# Fitting an antibody to CitB

An arginine projects from a helix of CitB, a transcriptional regulatory protein from Vibrio cholerae, and meets aromatic rings and an aspartate on the starting antibody Fv. Every structure and binding outcome here is a computed prediction, with no laboratory measurement behind it.

Target: MNQRHVDELFNFQAKTDQLDGLPKGIDELTLIKIQEIYHHEPQAAYTAELLGQAIGISKTTARRYLEYCVASGFLEACIQHGRVGRPERLYQKR

Starting antibody: VH: QVQLVQSGAEVKKPGASVKVSCKASGYTNLAAFIHWVRQAPGQRLEWMGDIYLLTGYTGYNQKFKGRVTITRDTSASTAYMELSSLRSEDTAVYYCARDDGNGLESWGQGTLVTVSS VL: DIVMTQSPLSLPVTPGEPASISCRSRQSLLDGYGDNNLAWYLQKPGQSPQLLIYKASNRASGVPDRFSGSGSGTDFTLKISRVEAEDVGVYYCFQNYDDLKTFGGGTKLEIK

Predicted structure:
Amino acid sequence: MNQRHVDELFNFQAKTDQLDGLPKGIDELTLIKIQEIYHHEPQAAYTAELLGQAIGISKTTARRYLEYCVASGFLEACIQHGRVGRPERLYQKR
Amino acid sequence: QVQLVQSGAEVKKPGASVKVSCKASGYTNLAAFIHWVRQAPGQRLEWMGDIYLLTGYTGYNQKFKGRVTITRDTSASTAYMELSSLRSEDTAVYYCARDDGNGLESWGQGTLVTVSS
Amino acid sequence: DIVMTQSPLSLPVTPGEPASISCRSRQSLLDGYGDNNLAWYLQKPGQSPQLLIYKASNRASGVPDRFSGSGSGTDFTLKISRVEAEDVGVYYCFQNYDDLKTFGGGTKLEIK
């Protein structure tokens, strides 16, 4: 686990006023809300649907944020098994 | 500004598979989705699935029940859609489209796939 | 899953006159940030679709001012203030609120 990447992600708000380096579709405040959920509850695992419900965004928007967090190293994704039908992608802290 | 160029038209028999490529040219950010959308003759547009280019994670329309596989090769700036167990109803133009967060902003030219016996 | 219903299916218009296209979704497309996850596309004859409007009311780059989108929740409208010959084609609404993306049935705009 790269703690520097995690720390840099969390220090983003402290530097304030900078949206440079974030892709289109990724809002800094929403990213911080997601980070805070996992800081408050480090063992939490969410689907895109459940995270979307938790912070009031669409499933599509939640999926975009969560995949960005996986790509940046803040989260990891795994497959939820044991349900009939399709496996679901769960997002949890590394 | 991003141009998407798709592979050429294909003629297939029922039961075969087809793999359509979608190559991006110009500068591209990998924090984007590539979507696949098809259109049967005279019919509406139909979403098939997508892929996030950074992680390779895919979402699929369940209508296709695992017959669709979407992949990407980031080093080649190319996404792929493979449709297996082809039926005559799969005769359509297949489009790729890039989504940077403001909808399906750039579209490929389309690839006609004809399934006939 | 989210059914998108457009009307009319066919829209003959005299050049210079206004046009209006309706799209209704079975479920609300409004999220908690106040964004409506609804887009409009135009497919001109023989061409790939092109984005006209995103988030219900924002014109995409290069789209003329005569195109405007409105509505919220489940009811959306695309308006063309003065139809030109180049506007001929099929107009589609599209939702990306849900993980299963869906298009409306299309509205064919024709010159009368």

Residues are numbered sequentially along each chain, not by an antibody scheme. Antibody residues are marked heavy or light; all others belong to CitB. Each design is compared with the template, the best antibody so far.

## Design 1

Heavy Asn29 grazes Pro23, and heavy Ala31, also in CDR-H1, rests against it. If heavy Asn29Glu and heavy Ala31Leu were the only differences from the template, would binding remain the same?

Result: No, predicted binding falls sharply. No reliable complex emerges, so the added charge and added bulk cannot be judged separately. The template stays.

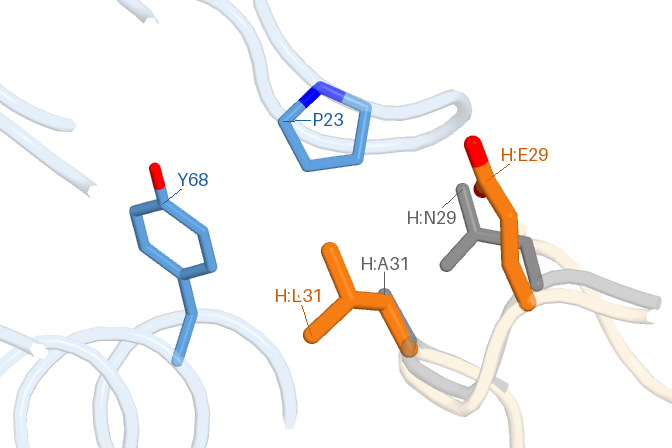
Heavy Ala31Leu and heavy Asn29Glu near Pro23 and Tyr68, with old side chains gray, new ones orange and target residues blue. Throughout, dashed lines are the polar contacts of just the one model drawn; a bond that most other predictions lack is treated as absent in the text.

## Design 2

Heavy Ala32, in CDR-H1, has no lasting contact with CitB. Is heavy Ala32Tyr a good idea or a bad idea for binding?

Result: Neither, really; modelled binding holds steady, and the swap is dropped. The tyrosine finds no lasting partner either, which probably explains the tolerance, although backbone hydrogen bonds rearrange elsewhere.

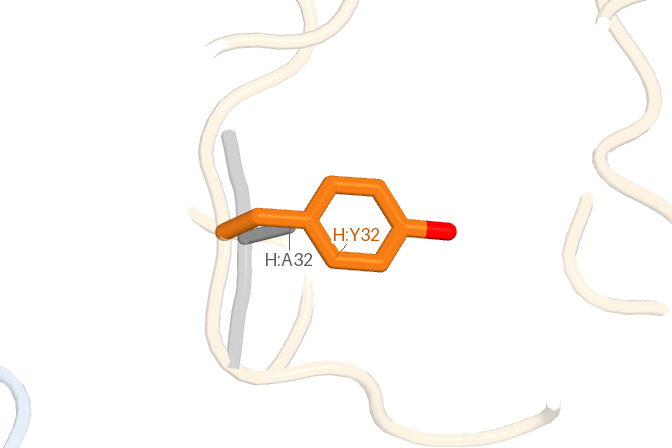
Heavy Ala32Tyr, with no target residue close enough to draw.

## Design 3

Heavy Phe33 (CDR-H1) lies against Arg63 and Arg64, while heavy Asp99 (CDR-H3) forms a salt bridge with Arg64. With heavy Phe33Tyr and heavy Asp99Tyr, does the antibody hold on as well as before?

Result: No, it is predicted to hold on far less well, and both swaps are discarded. Its placement becomes uncertain. Removing the charge opposite Arg64 may be responsible, but so may the added hydroxyl at heavy position 33.

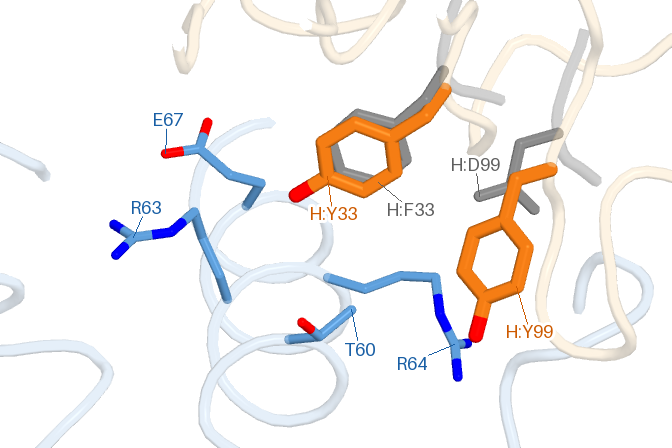
Heavy Phe33Tyr and heavy Asp99Tyr beside Thr60, Arg63, Arg64 and Glu67.

## Design 4

Heavy Ala31 touches Pro23, and light Asn37 (CDR-L1) skims Ser58 and Thr61. Would heavy Ala31Pro with light Asn37Gln help or hurt the interaction?

Result: Neither, by prediction, so the template stands. The proline contacts Pro23 and Tyr68, while the glutamine remains marginal. A compact ring seems to fit here, and the longer amide offers much the same chemistry as before.

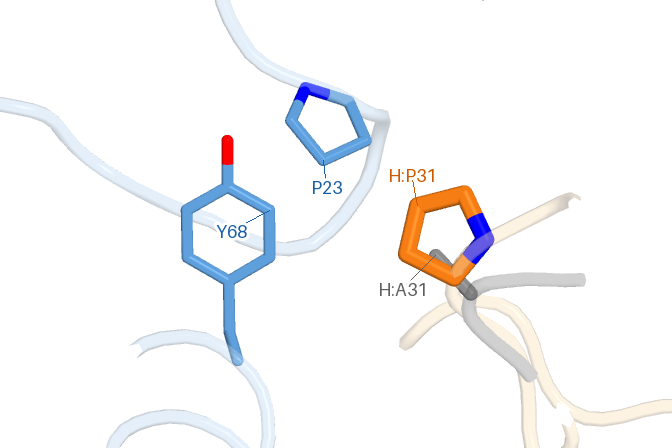
Heavy Ala31Pro next to Pro23 and Tyr68.

## Design 5

Heavy Asp99 pairs with Arg64. Light Tyr33 (CDR-L1) hydrogen-bonds to Thr30 and leans on Thr30 and Ile57. Would a variant with heavy Asp99Glu and light Tyr33Trp bind less well than the template?

Result: Yes, computed binding is weaker, and neither swap is kept. Glutamate preserves the salt bridge. Tryptophan spreads across Thr30, Lys33, Gly56 and Ile57 and bonds to the Ile55 backbone, but the Thr30 hydrogen bond goes, as does a backbone bond between light Tyr97 and Thr60. Either larger side chain may disturb the surrounding fit.

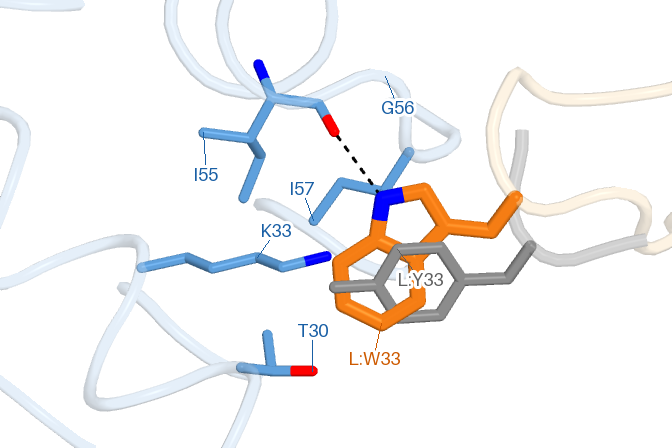
Light Tyr33Trp among Thr30, Lys33, Ile55, Gly56 and Ile57.

## Design 6

Heavy Gly59, in CDR-H2, only just reaches Arg63. Is the antibody improved by heavy Gly59Tyr?

Result: It appears not; predicted binding is about the same, and glycine stays. The ring merely brushes Arg63 and Arg86, suggesting a spot with spare room but little to grip.

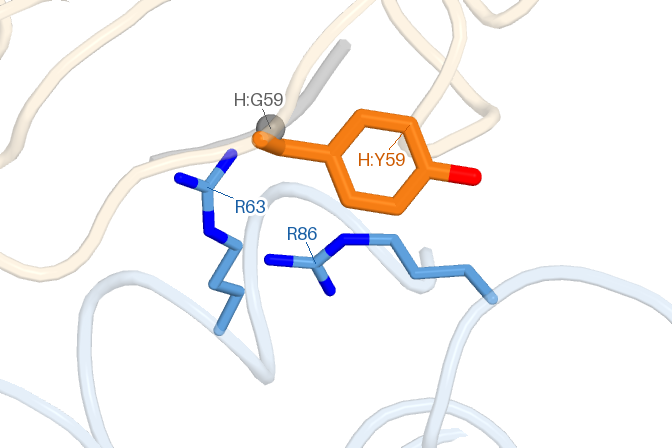
Heavy Gly59Tyr near Arg63 and Arg86.

## Design 7

Heavy Thr55 (CDR-H2) hydrogen-bonds to Glu67 and nestles against Glu67, Val70 and Ala71. Light Asp99 (CDR-L3) grazes Lys59 and Thr60. If only heavy Thr55Val and light Asp99Ser were introduced, would binding remain the same?

Result: No, it is expected to decrease greatly, so the template remains. No dependable binding arrangement is found. Valine resembles threonine in shape but lacks the hydroxyl for Glu67, while serine removes a negative charge near Lys59. Either loss could matter.

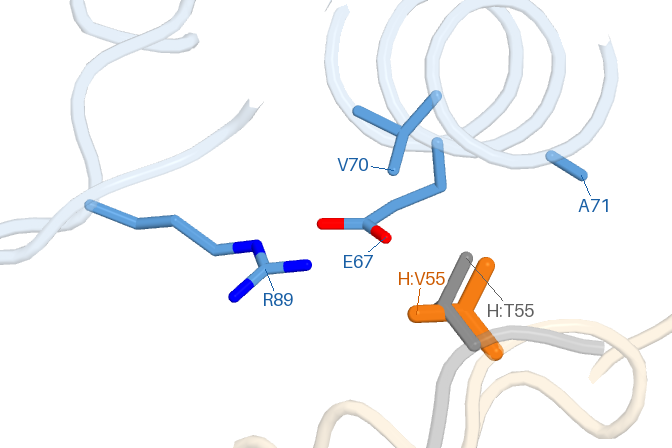
Heavy Thr55Val with Glu67, Val70, Ala71 and Arg89.

## Design 8

Heavy Phe33 lies on Arg63 and Arg64, and light Asn37 skims Ser58 and Thr61. Heavy Phe33Ile plus light Asn37His: good idea or bad idea?

Result: Good idea; predicted affinity rises, and this becomes the template. The antibody shifts, with isoleucine against Arg64 and histidine against Ser58. Heavy Asn29 gains a hydrogen bond to the Lys24 backbone, heavy Tyr52 meets Arg63, and heavy Leu54 meets Tyr68. Arg63 loses its salt bridge with heavy Asp50 but also escapes the like charge of light Lys101. The benefit may come from this overall reseating, and neither swap can be credited alone.

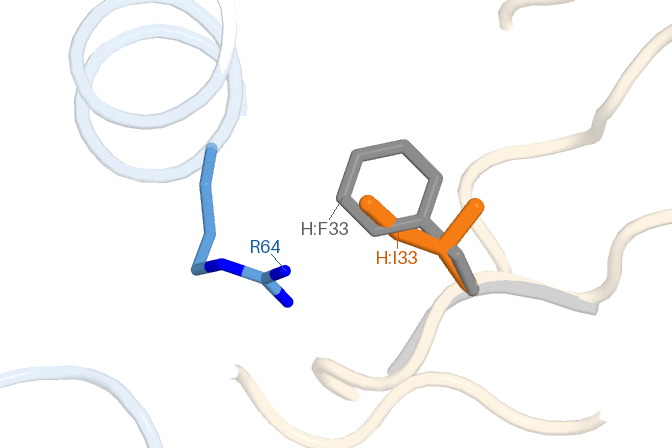
Heavy Phe33Ile beside Arg64, with the old antibody laid onto the new pose.

## Design 9

Light Tyr33 now hydrogen-bonds to Thr30, touches Ile57 and bonds backbone to backbone with Gly56. Would light Tyr33Asp help or hurt?

Result: Neither, really, in modelled binding, and tyrosine is retained. Aspartate keeps the backbone bond and trades the Thr30 and Ile57 contacts for a salt bridge with Lys33. The charge pairing seems to offset the lost ring.

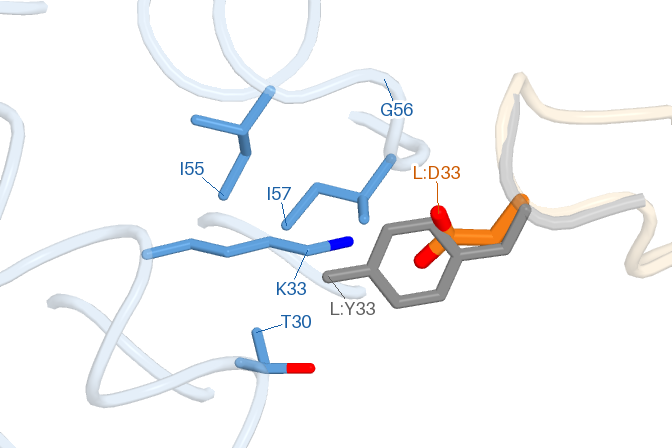
Light Tyr33Asp among Thr30, Lys33, Gly56 and Ile57.

## Design 10

Heavy Thr55 bonds to Glu67 and touches Val70 and Ala71. Nearby in CDR-H2, heavy Tyr57 hydrogen-bonds to Arg63 and lies against Arg63, Glu67 and Arg89. Would heavy Thr55Phe with heavy Tyr57Gln bind less well than the template?

Result: Yes, far less well by prediction, and both swaps are dropped. The antibody cannot be placed with confidence. Phenylalanine may crowd the helix and cannot replace the hydroxyl, while glutamine gives up a broad surface suited to arginine side chains.

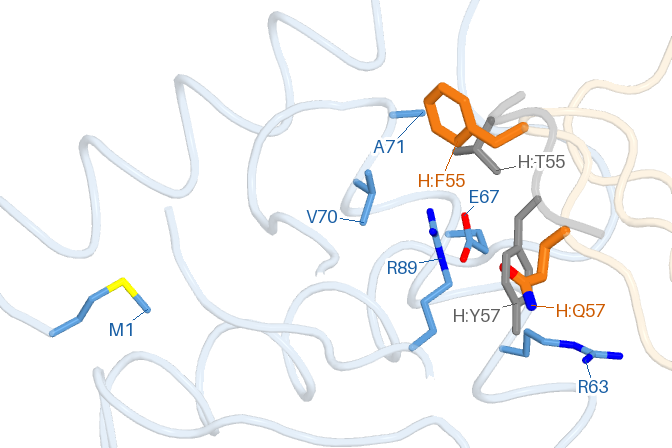
Heavy Thr55Phe and heavy Tyr57Gln facing Arg63, Glu67, Val70, Ala71 and Arg89.

## Design 11

Light Gly32 (CDR-L1) bonds backbone to backbone with Gly56, and the backbone of light Asn96 (CDR-L3) bonds to Thr60. Is the antibody improved by light Gly32Asp and light Asn96Ser?

Result: It appears not; computed binding worsens, and the template stands. Both bonds survive, and aspartate also presses against Gly56, so the contacts do not explain the decline.

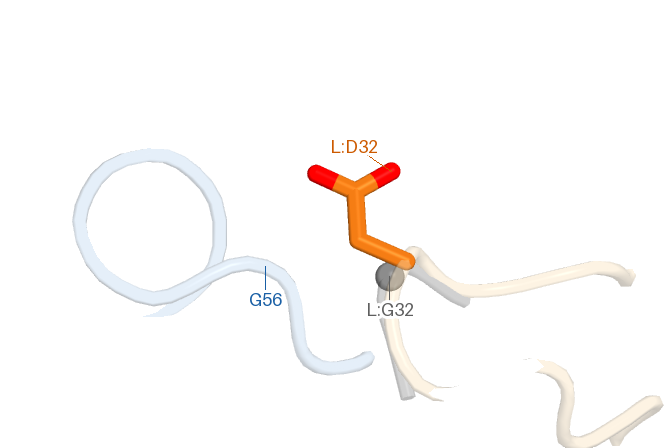
Light Gly32Asp next to Gly56.

## Design 12

Heavy Ala31 still rests on Pro23. If heavy Ala31Leu were the only difference from the template, would binding remain the same?

Result: No, predicted binding drops steeply, so alanine stays. Leucine reaches Pro23, Ile26 and Tyr68, and its backbone bonds to Arg64. However, heavy Asn29 and heavy Asp100 lose contacts with Lys24, and heavy Thr55 leaves Val70. The larger side chain probably makes room for itself at its neighbours' expense.

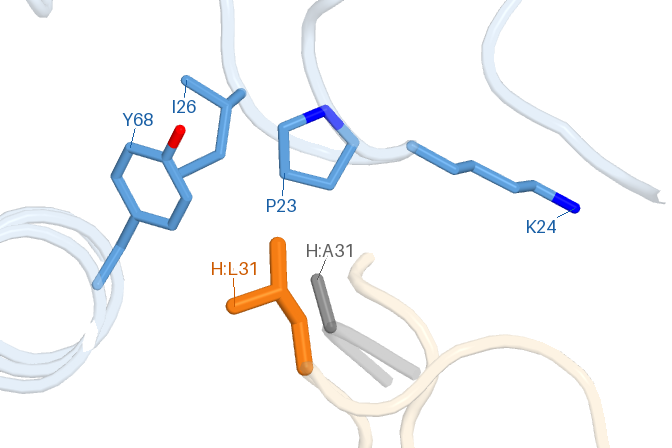
Heavy Ala31Leu among Pro23, Lys24, Ile26 and Tyr68.

## Design 13

Heavy Tyr57 contacts Arg63, Glu67 and Arg89, and heavy Asp99 pairs with Arg64. With heavy Tyr57Asp and heavy Asp99Gly, does the antibody still hold on as well?

Result: No, its expected hold is much weaker, and neither swap survives. No convincing complex forms. Aspartate replaces the ring with a negative charge near Glu67, and glycine cannot pair with Arg64; both are plausible causes.

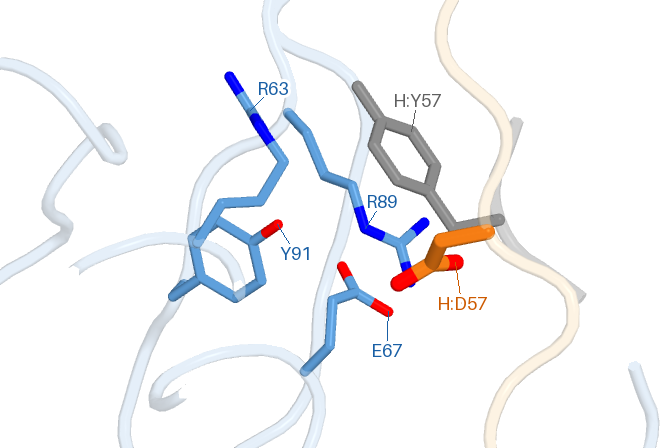
Heavy Tyr57Asp near Arg63, Glu67, Arg89 and Tyr91, with the variant laid onto the earlier design's pose.

## Design 14

Heavy Ala31 sits on Pro23, and light Asn96 bonds to Thr60 through its backbone. Would heavy Ala31Gly with light Asn96Val help or hurt?

Result: They are predicted to hurt, and both are discarded. Glycine only grazes Pro23 and Arg64, while valine keeps the backbone bond. Hydrogen bonds from heavy Asn29 to Lys24 and from light Lys101 to Thr60 disappear. The missing methyl may loosen the fit, although the valine could also contribute.

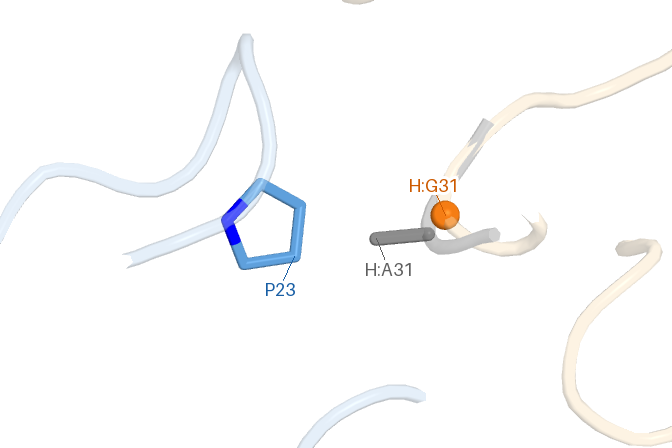
Heavy Ala31Gly beside Pro23.

## Design 15

Heavy Leu54, in CDR-H2, lies against Tyr68 and Ala71. Would the heavy Leu54Gly variant bind less well than the template?

Result: No, it is predicted to bind better, and it becomes the template. Glycine hardly reaches Ala71, but heavy Leu30 now settles on Tyr68 and heavy Ala31 on Ile26. Removing the side chain probably lets CDR-H1 approach more closely.

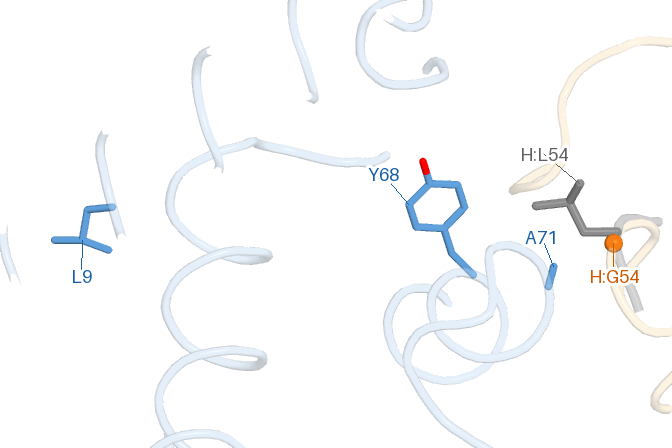
Heavy Leu54Gly near Leu9, Tyr68 and Ala71.

## The best design

The best antibody carries heavy Phe33Ile, heavy Leu54Gly and light Asn37His. Its predicted binding is far better than that of the starting antibody, and its interface is modelled with confidence.

Final antibody: VH: QVQLVQSGAEVKKPGASVKVSCKASGYTNLAAIIHWVRQAPGQRLEWMGDIYLGTGYTGYNQKFKGRVTITRDTSASTAYMELSSLRSEDTAVYYCARDDGNGLESWGQGTLVTVSS VL: DIVMTQSPLSLPVTPGEPASISCRSRQSLLDGYGDNHLAWYLQKPGQSPQLLIYKASNRASGVPDRFSGSGSGTDFTLKISRVEAEDVGVYYCFQNYDDLKTFGGGTKLEIK

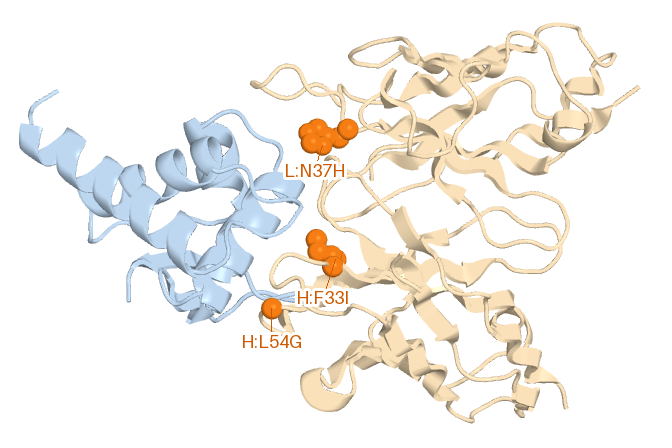
The whole final complex, with CitB pale blue, the antibody pale orange and side chains that differ from the start as orange spheres.

## What CitB wants from a binder

Along the helix bearing Arg63 and Glu67, the predictions favor aromatic rings at heavy Tyr52 and heavy Tyr57, a small hydroxyl-bearing side chain at heavy Thr55, and glycine over leucine at heavy position 54. Near Pro23, they favor a compact side chain at heavy position 31, such as alanine or proline. Heavy Ile33 and light His37 are favored as a pair.

The light chain supplies backbone hydrogen bonds, from CDR-L1 to Gly56 and from CDR-L3 to Thr60, and light position 33 accepts tyrosine or aspartate. Acidic side chains meet the basic ones in the final model, where heavy Glu105 pairs with Lys24 and light Asp99 with Lys59 and Arg63.

The clearest swap to avoid is heavy Ala31Leu. The predictions also discourage replacing heavy Thr55, heavy Tyr57, heavy Asp99 or light Asn96, though that evidence comes only from paired swaps. Overall, they favor side chains that let neighbouring loops settle over bulk that adds contacts only for itself.